Scientist: A leucine on one of the target's helices sits at the heart of this site. The target is the ribosomal protein bS18 alanine N-acetyltransferase from a Marinimicrobia bacterium, and the binder is a nanobody, numbered sequentially along its chain.

Target: MIIDGNKKYLNDIIIIEKKIYPQPWSKNHFENDLKHPAGYNKLFIIDDKCVAYLFGYSIKDEFHLNNLSVCKKYQKQGIATLLLNDVIQYSNNSNLSKILLEVRCDNYAAINLYEKFKFEKYSIRKDYYKKGKDAFLYTKSIK

Starting nanobody: EVQLVESGGGLVQAGGSLRLSCVASGIGANLKSMAWYRQPPGNERDWVATILNGLTFYADSVKGRFTVSRDNAKNTLYLQMNSLEPEDTATYYCWDVLQNIWGQGTLVTVSS

This is the structural model for those sequences.
């Protein structure tokens, strides 16, 4: 079940983040994003536990997707796709013109997902995550 | 390529019932992660129900009235709609979540 981001599930989010990423967001980062006045943060809940989350915000006519993560137990079942579709629908309903994101060059699963949703790579930031680990910049036009 | 075809729509009186079908075909077709959406006339597509590998989720507006199910032998996803209301009038679409493939839709009209 997709719900709005809230502090009740913060511990679940932190556990997932630490297990997935070598450079996880801090607790303070999540807390600040939850308080962001333009924030659009969604959680996927199963049996009163957060198993996936999406964090982003809108500014002017753009949506910036900052984090999309699914716990390992529930990966490859379409949860990330459900969250991504939710933000695309939100962006349409809010008259935003595009969605922007950054993804590790070696995150093939995420890249495949974004390209299935017709996101297009438009730039590369070399060594963004660490030496030899570039960020691919993707955008999707909303119409 | 996966293809999805919805059927079972039609005209029904308020309080009535319909069962929609979504038949999946083609290479890679399966029913593990599927959803139903609906588009009321002149409006955006609204989420109705999702099935994720046996787990089911429903929009508040249909909870208790609608049931999603599947028959893997027939590669068919069902939406059982009971206690229909005029507000349920819409074109209903099935969606293969993993393949990002939509069906053509089937029209449901609920008259008062």
């Amino acid at each position: 079940m997709i719900i709005d981001g809230n502090k009740k599930y913060l511990n679940d989010i932190i556990i997932i983040e630490k297990k997935i990423y070598p450079q996880p967001w801090s607790k303070n980062h999540f807390e600040n994003d939850l308080k962001h006045p333009a924030g659009y943060n969604k959680l996927f809940i199963i049996d009163d536990k957060c198993v996936a989350y999406l964090f982003g915000y809108s500014i002017k006519d753009e949506f910036h997707l900052n984090n999309l993560s699914v716990c390992k137990k529930y990966q490859k079942q379409g949860i990330a796709t459900l969250l991504l579709n939710d933000v695309i629908q939100y962006s349409n309903n809010s008259n935003l013109s595009k969605i922007l994101l950054e993804v590790r060059c070696d995150n093939y699963a995420a890249i495949n997902l974004y390209e299935k949703f017709k996101f297009e790579k438009y730039s590369i930031r070399k060594d963004y995550y660490k030496k030899g680990k570039d960020a691919f910049l993707y955008t999707k036009s909303i119409k | 390529e996966v293809q999805l075809v919805e059927s079972g729509g039609g005209l029904v009186q308020a309080g009535g019932s319909l069962r929609l079908s979504c038949v999946a075909s083609g290479i890679g077709a399966n029913l593990k992660s599927m959803a139903w959406y609906r588009q009321p006339p002149g409006n955006e597509r609204d989420w109705v129900a999702t099935i994720l590998n046996g787990l089911t989720f429903y929009a508040d507006s249909v909870k208790g009235r609608f049931t999603v199910s599947r028959d893997n032998a027939k590669n068919t996803l069902y939406l059982q709609m009971n206690s229909l209301e005029p507000e349920d009038t819409a074109t209903y679409y099935c969606w293969d979540v993993l393949q990002n493939i939509w069906g053509q839709g089937t029209l449901v009209t609920v008259s008062s």

Colleague: That leucine is the target's L82. All structures and binding effects here are computed from modelled interfaces, not measured.

Scientist: Would Y to F at binder position 58 strengthen the grip? This CDR2 tyrosine only grazes the target's M1.

Colleague: No, predicted binding stays roughly where it was. F58 makes no lasting contact, so the hydroxyl seems to matter little.

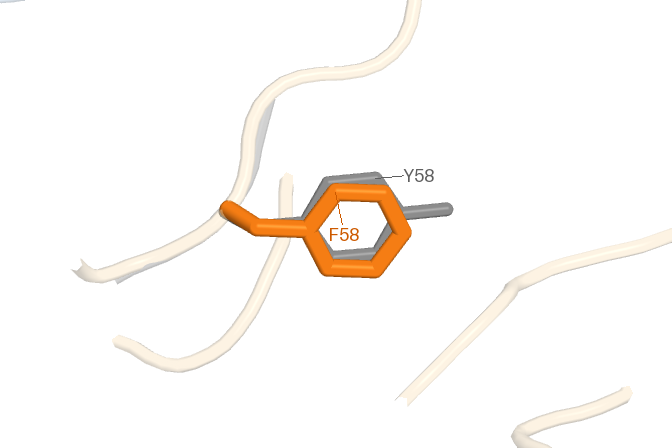
Y to F at position 58, with no target residue near enough to draw; close-ups show old side chains gray, new ones orange and target residues blue. These views use one predicted model apiece and draw its polar contacts as dashes; the text follows the consensus of the predictions, so the two can differ.

Scientist: Is binding better or worse with S to R at position 33, in CDR1? The serine hydrogen-bonds to the target's Q77 backbone.

Colleague: Much worse, the prediction says, with no reliable pose. Arginine is probably too long to sit so near that loop.

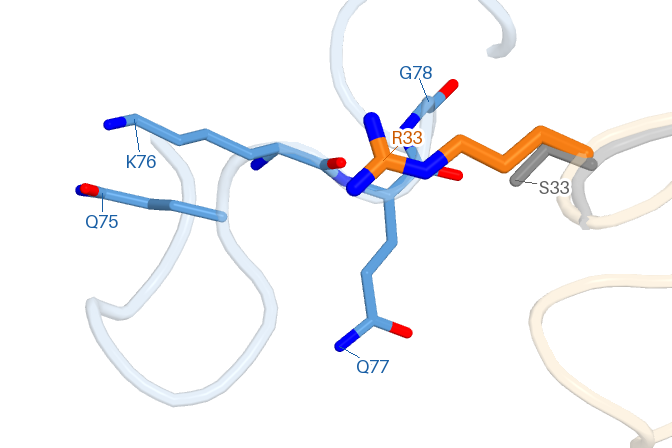
S to R at position 33, overlaid on the parent pose near target Q77 and G78.

Scientist: How would L to E at position 98 fare? This CDR3 leucine rests on the target's Q77, and its backbone hydrogen-bonds to K116.

Colleague: Likely worse than the parent sequence, and the model settles on no pose. A carboxylate may be a poor substitute for nonpolar packing.

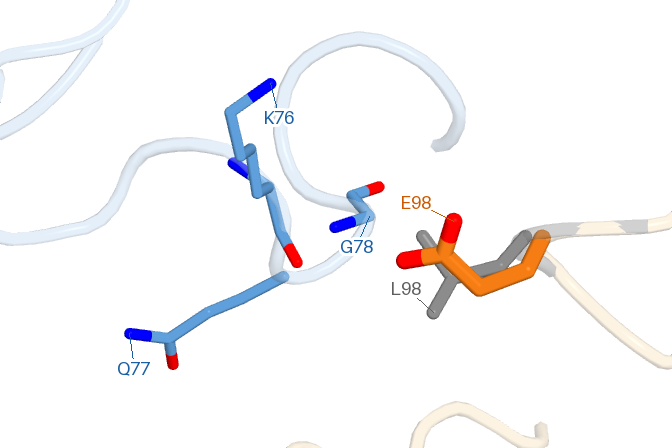
L to E at position 98, beside target K76, Q77 and G78.

Scientist: Would S to G at position 33 with L to Q at position 55 help? The serine bonds to the target's Q77, and the CDR2 leucine covers its I46.

Colleague: No, the predicted grip weakens sharply, and the pose is uncertain. Losing either the hydroxyl or the hydrophobic contact could be responsible.

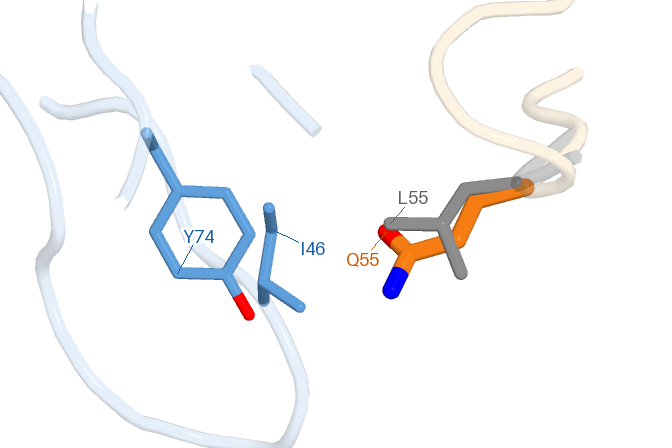
L to Q at position 55, overlaid on the parent pose near target I46 and Y74.

Scientist: What about L to M at position 55 with N to H at position 100? L55 touches the target's I46, while N100, in CDR3, bonds to its K116 backbone and leans on F117.

Colleague: Most likely neither better nor worse. M55 reaches the target's I46 and Y74, and H100 lies against K116 and F117 without the hydrogen bond. Gains and losses may cancel.

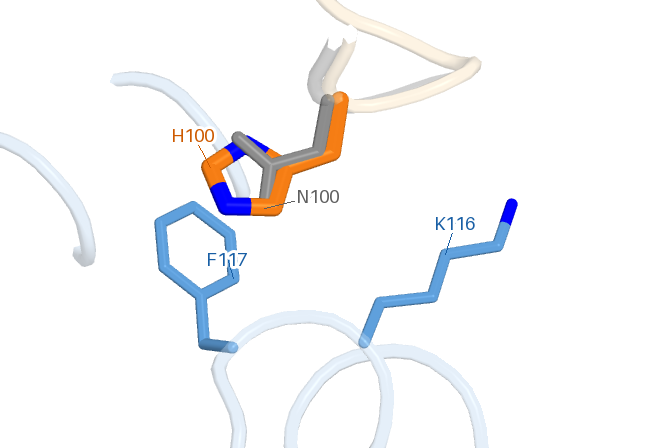
N to H at position 100, beside target K116 and F117.

Scientist: Suppose CDR3 carries W to H at position 95 and V to L at position 97. W95 lies against the target's T81 and N85, and V97 against G78, T81 and L82.

Colleague: Likely better, and this becomes the parent sequence. H95 hydrogen-bonds to N85, L97 keeps the valine's contacts and adds a backbone bond to T81, and the binder's D46 bonds to the target's Q89. Better polar pairing along the helix may explain it, but neither change can be credited alone.

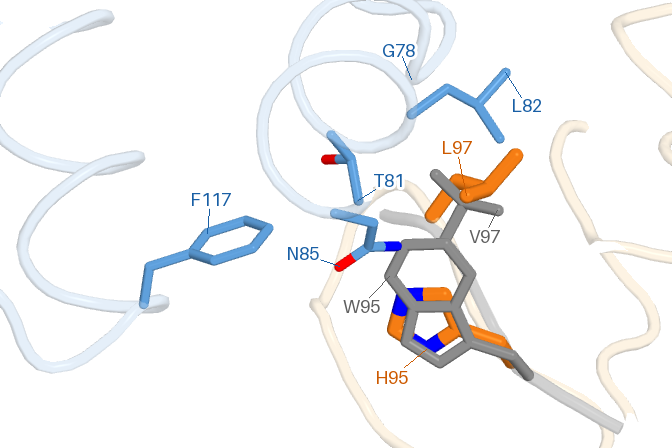
W to H at position 95 and V to L at position 97, near target G78, T81, L82 and N85.

Scientist: Would L to I at position 97 tighten the grip? That leucine sits on the target's G78, T81 and L82.

Colleague: No, predicted binding falls steeply, with no dependable pose. Shape may matter, though the contacts don't explain it, and the similarly branched valine fits in the starting design.

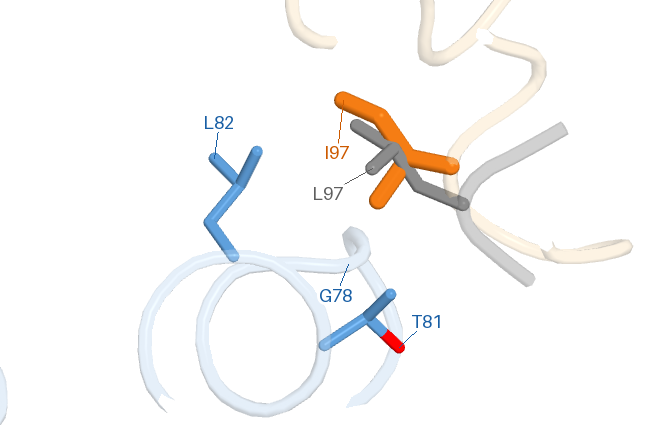
L to I at position 97, near target G78, T81 and L82.

Scientist: Better or worse with Q to D at position 99? This CDR3 glutamine just brushes the target's K116.

Colleague: Most likely neither, so the glutamine stays. D99 forms a salt bridge with K116, but the cost of shedding water may offset the attraction.

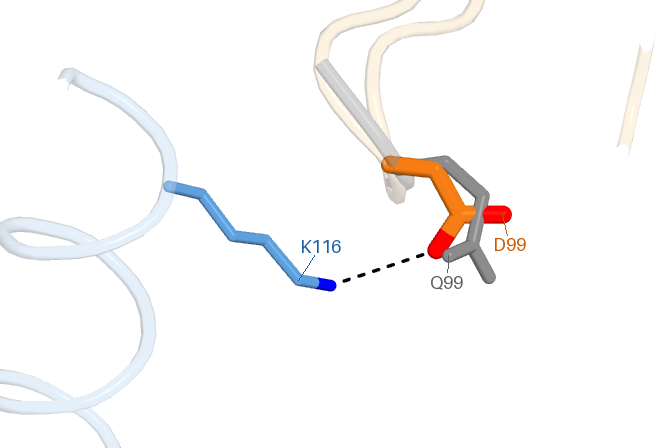
Q to D at position 99, beside target K116.

Scientist: How would CDR2 fare with L to R at position 52 and L to M at position 55? L52 nestles against the target's F44 and I79, and L55 against I46.

Colleague: Likely far worse, with no convincing pose. I suspect the charge in a hydrophobic patch, since M55 is tolerated alongside H100, but neither change appears alone.

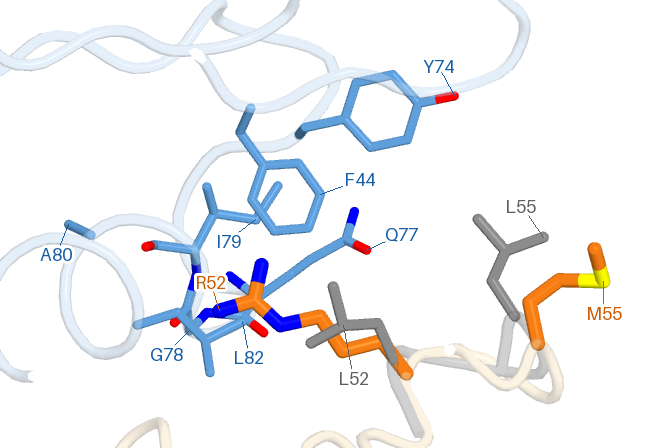
L to R at position 52 and L to M at position 55, overlaid on the parent pose near target F44, Y74, I79 and L82.

Scientist: Would L to D at position 97 strengthen binding? Again, the leucine covers the target's G78, T81 and L82, with a backbone bond to T81.

Colleague: No, predicted binding is about level, so the leucine stays. D97 touches only T81, and the pose shifts. The binder's W47 and T50 meet the target's L82, and W47 also meets N85, perhaps compensating for lost bonds to Q89 and lost packing on F44.

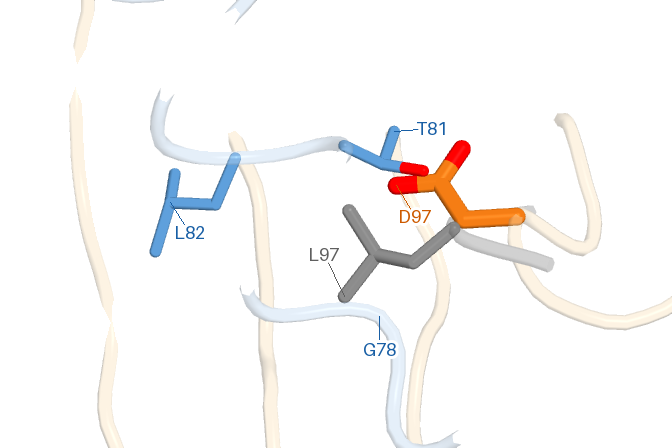
L to D at position 97, near target G78, T81 and L82.

Scientist: And F to G at position 57 with L to K at position 98? F57, in CDR2, lies on the target's F44 and I46, while L98 touches Q77 and bonds to K116 through its backbone.

Colleague: Much worse, most likely, and no clear pose emerges. Both changes remove hydrophobic packing, so either could be to blame.

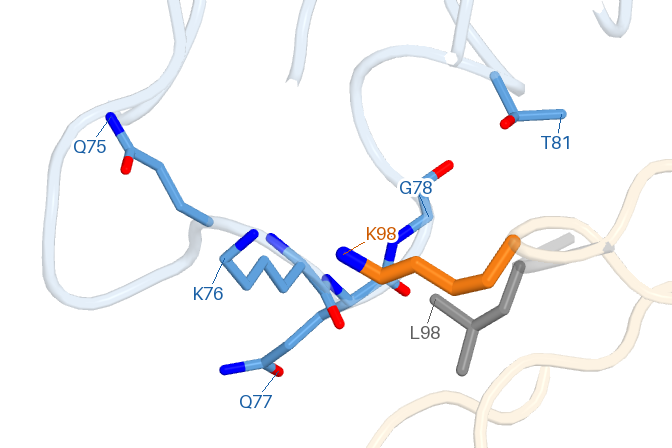
L to K at position 98, overlaid on the parent pose near target K76, Q77 and T81.

Scientist: Were the binder to carry N to I at position 100, how would it fare? The asparagine bonds to the target's K116 backbone and touches F117.

Colleague: Likely far better, and this is now the parent sequence. I100 presses against K116 and F117, and the binder's E44 gains contact with the target's N93. An aromatic ring and a lysine's hydrocarbon stem plausibly suit isoleucine better than a polar side chain.

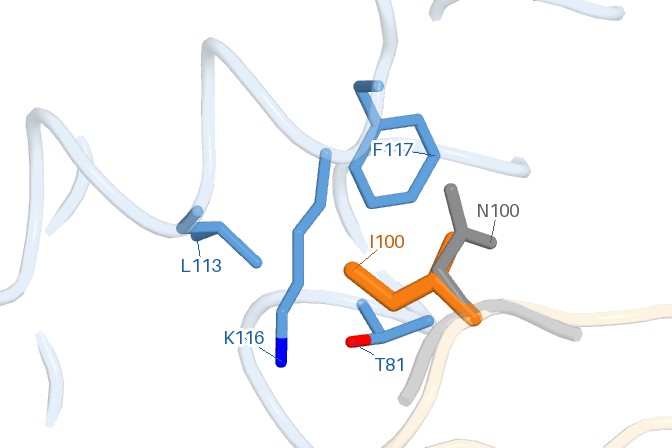
N to I at position 100, near target L113, K116 and F117.

Scientist: Would T to R at position 50 improve the grip? This CDR2 threonine hardly reaches the target's L82.

Colleague: No, it is predicted to weaken greatly. R50 and the binder's L52 now touch L82, but L52 leaves I79, Y37 stops packing against N85, and D46 loses its bond to Q89. The bulky, charged side chain seems to unseat its neighbours.

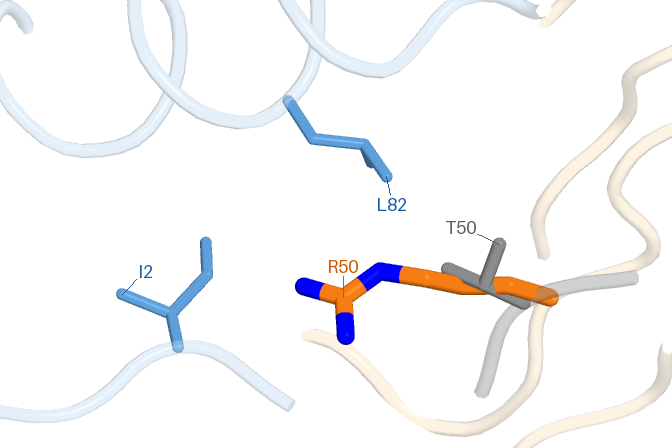
T to R at position 50, near target I2 and L82.

Scientist: Better or worse with F to Y at position 57? The ring sits against the target's M1, F44 and I46.

Colleague: Worse, most likely. Y57 only skims those residues and I45, and the binder's L55 loses I46. The hydroxyl may keep the ring from settling into this nonpolar patch.

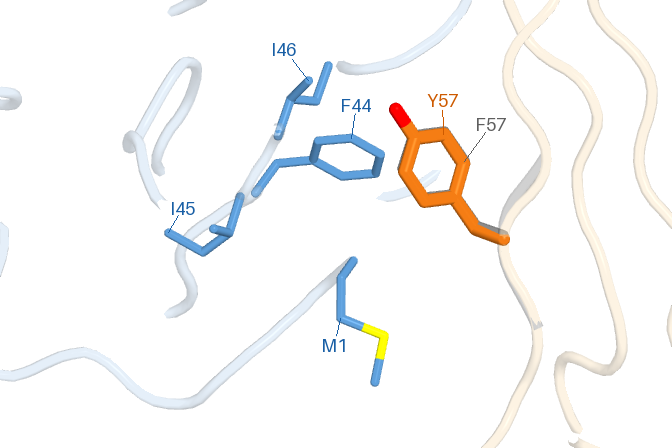
F to Y at position 57, near target M1, F44, I45 and I46.

Scientist: How would L to V at position 55 compare? The leucine's partner is the target's I46.

Colleague: Likely worse. V55 holds no stable contact, so valine is probably too short to span a gap that leucine and methionine both cross.

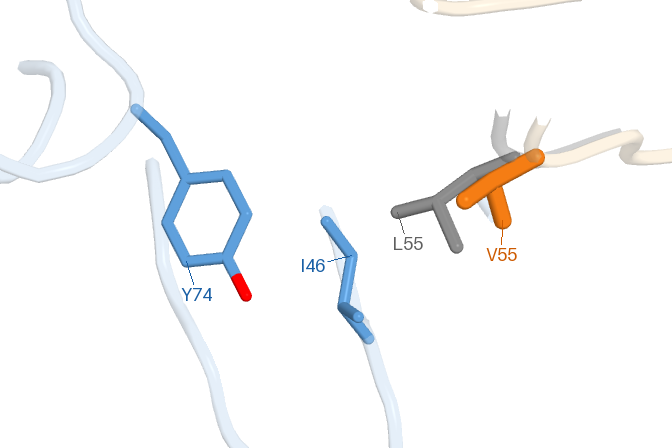
L to V at position 55, near target I46 and Y74.

Scientist: Would L to Y at position 52 strengthen binding? The leucine tucks against the target's F44 and I79.

Colleague: No, the expected grip is far weaker, and no pose is trustworthy. That space seems unsuited to large side chains with polar tips.

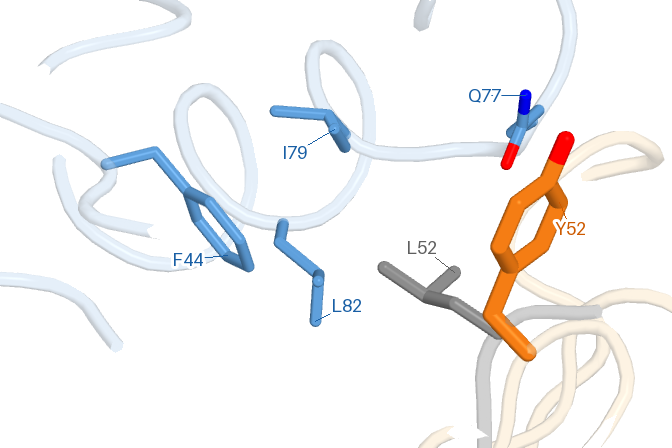
L to Y at position 52, overlaid on the parent pose near target F44, I79 and L82.

Scientist: Better or worse with L to F at position 97, where the leucine meets the target's G78, T81 and L82?

Colleague: Worse, most likely. F97 keeps those contacts and the backbone bond, and the binder's N53 bonds to the target's Q77. But Y37 stops packing against N85 and L52 leaves F44, suggesting that the ring nudges the binder out of place.

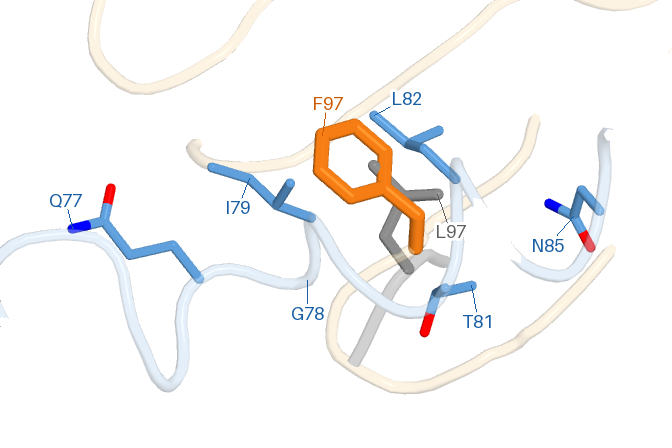
L to F at position 97, near target G78, T81, L82 and N85.

Scientist: How would L to D at position 98 fare? The leucine rests on the target's Q77.

Colleague: Likely worse. D98 makes a backbone bond to K116 but gives up Q77, and the binder's D46 loses its bond to the target's Q89. As with glutamate, an acid seems a poor replacement for leucine's packing.

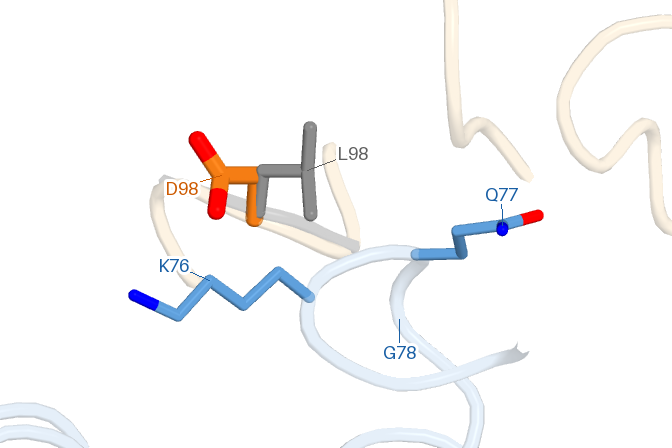
L to D at position 98, beside target K76, Q77 and G78.

Scientist: Which design comes out best overall?

Colleague: The one carrying W to H at position 95, V to L at position 97 and N to I at position 100. It is predicted to bind far better than the starting design, with a confidently modelled interface.

Final nanobody: EVQLVESGGGLVQAGGSLRLSCVASGIGANLKSMAWYRQPPGNERDWVATILNGLTFYADSVKGRFTVSRDNAKNTLYLQMNSLEPEDTATYYCHDLLQIIWGQGTLVTVSS

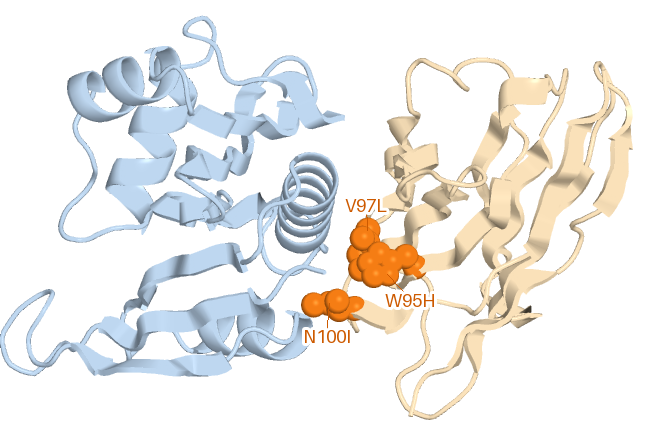
The final complex, with the target pale blue, the binder pale orange and side chains that differ from the start as orange spheres.

Scientist: So what does this target want from a binder?

Colleague: The predictions favor hydrophobic contacts flanking a hydrogen-bonded helix. The binder's L52, L55 and an unhydroxylated F57 cover the target's patch of M1, F44, I46 and I79. In CDR3, leucine at 97 fits over G78, T81 and L82, leucine at 98 meets Q77, and isoleucine at 100 suits K116 and F117. For polar contacts, the binder's S33 bonds to the Q77 backbone, H95 and framework Y37 to N85, and framework D46 and the R45 backbone to Q89.

They disfavor arginine at binder positions 33 and 50, tyrosine at 52 and 57, valine at 55, isoleucine or phenylalanine at 97, and acids at 98. A salt bridge from position 99 brings no clear predicted gain, and a new contact can cost better ones elsewhere.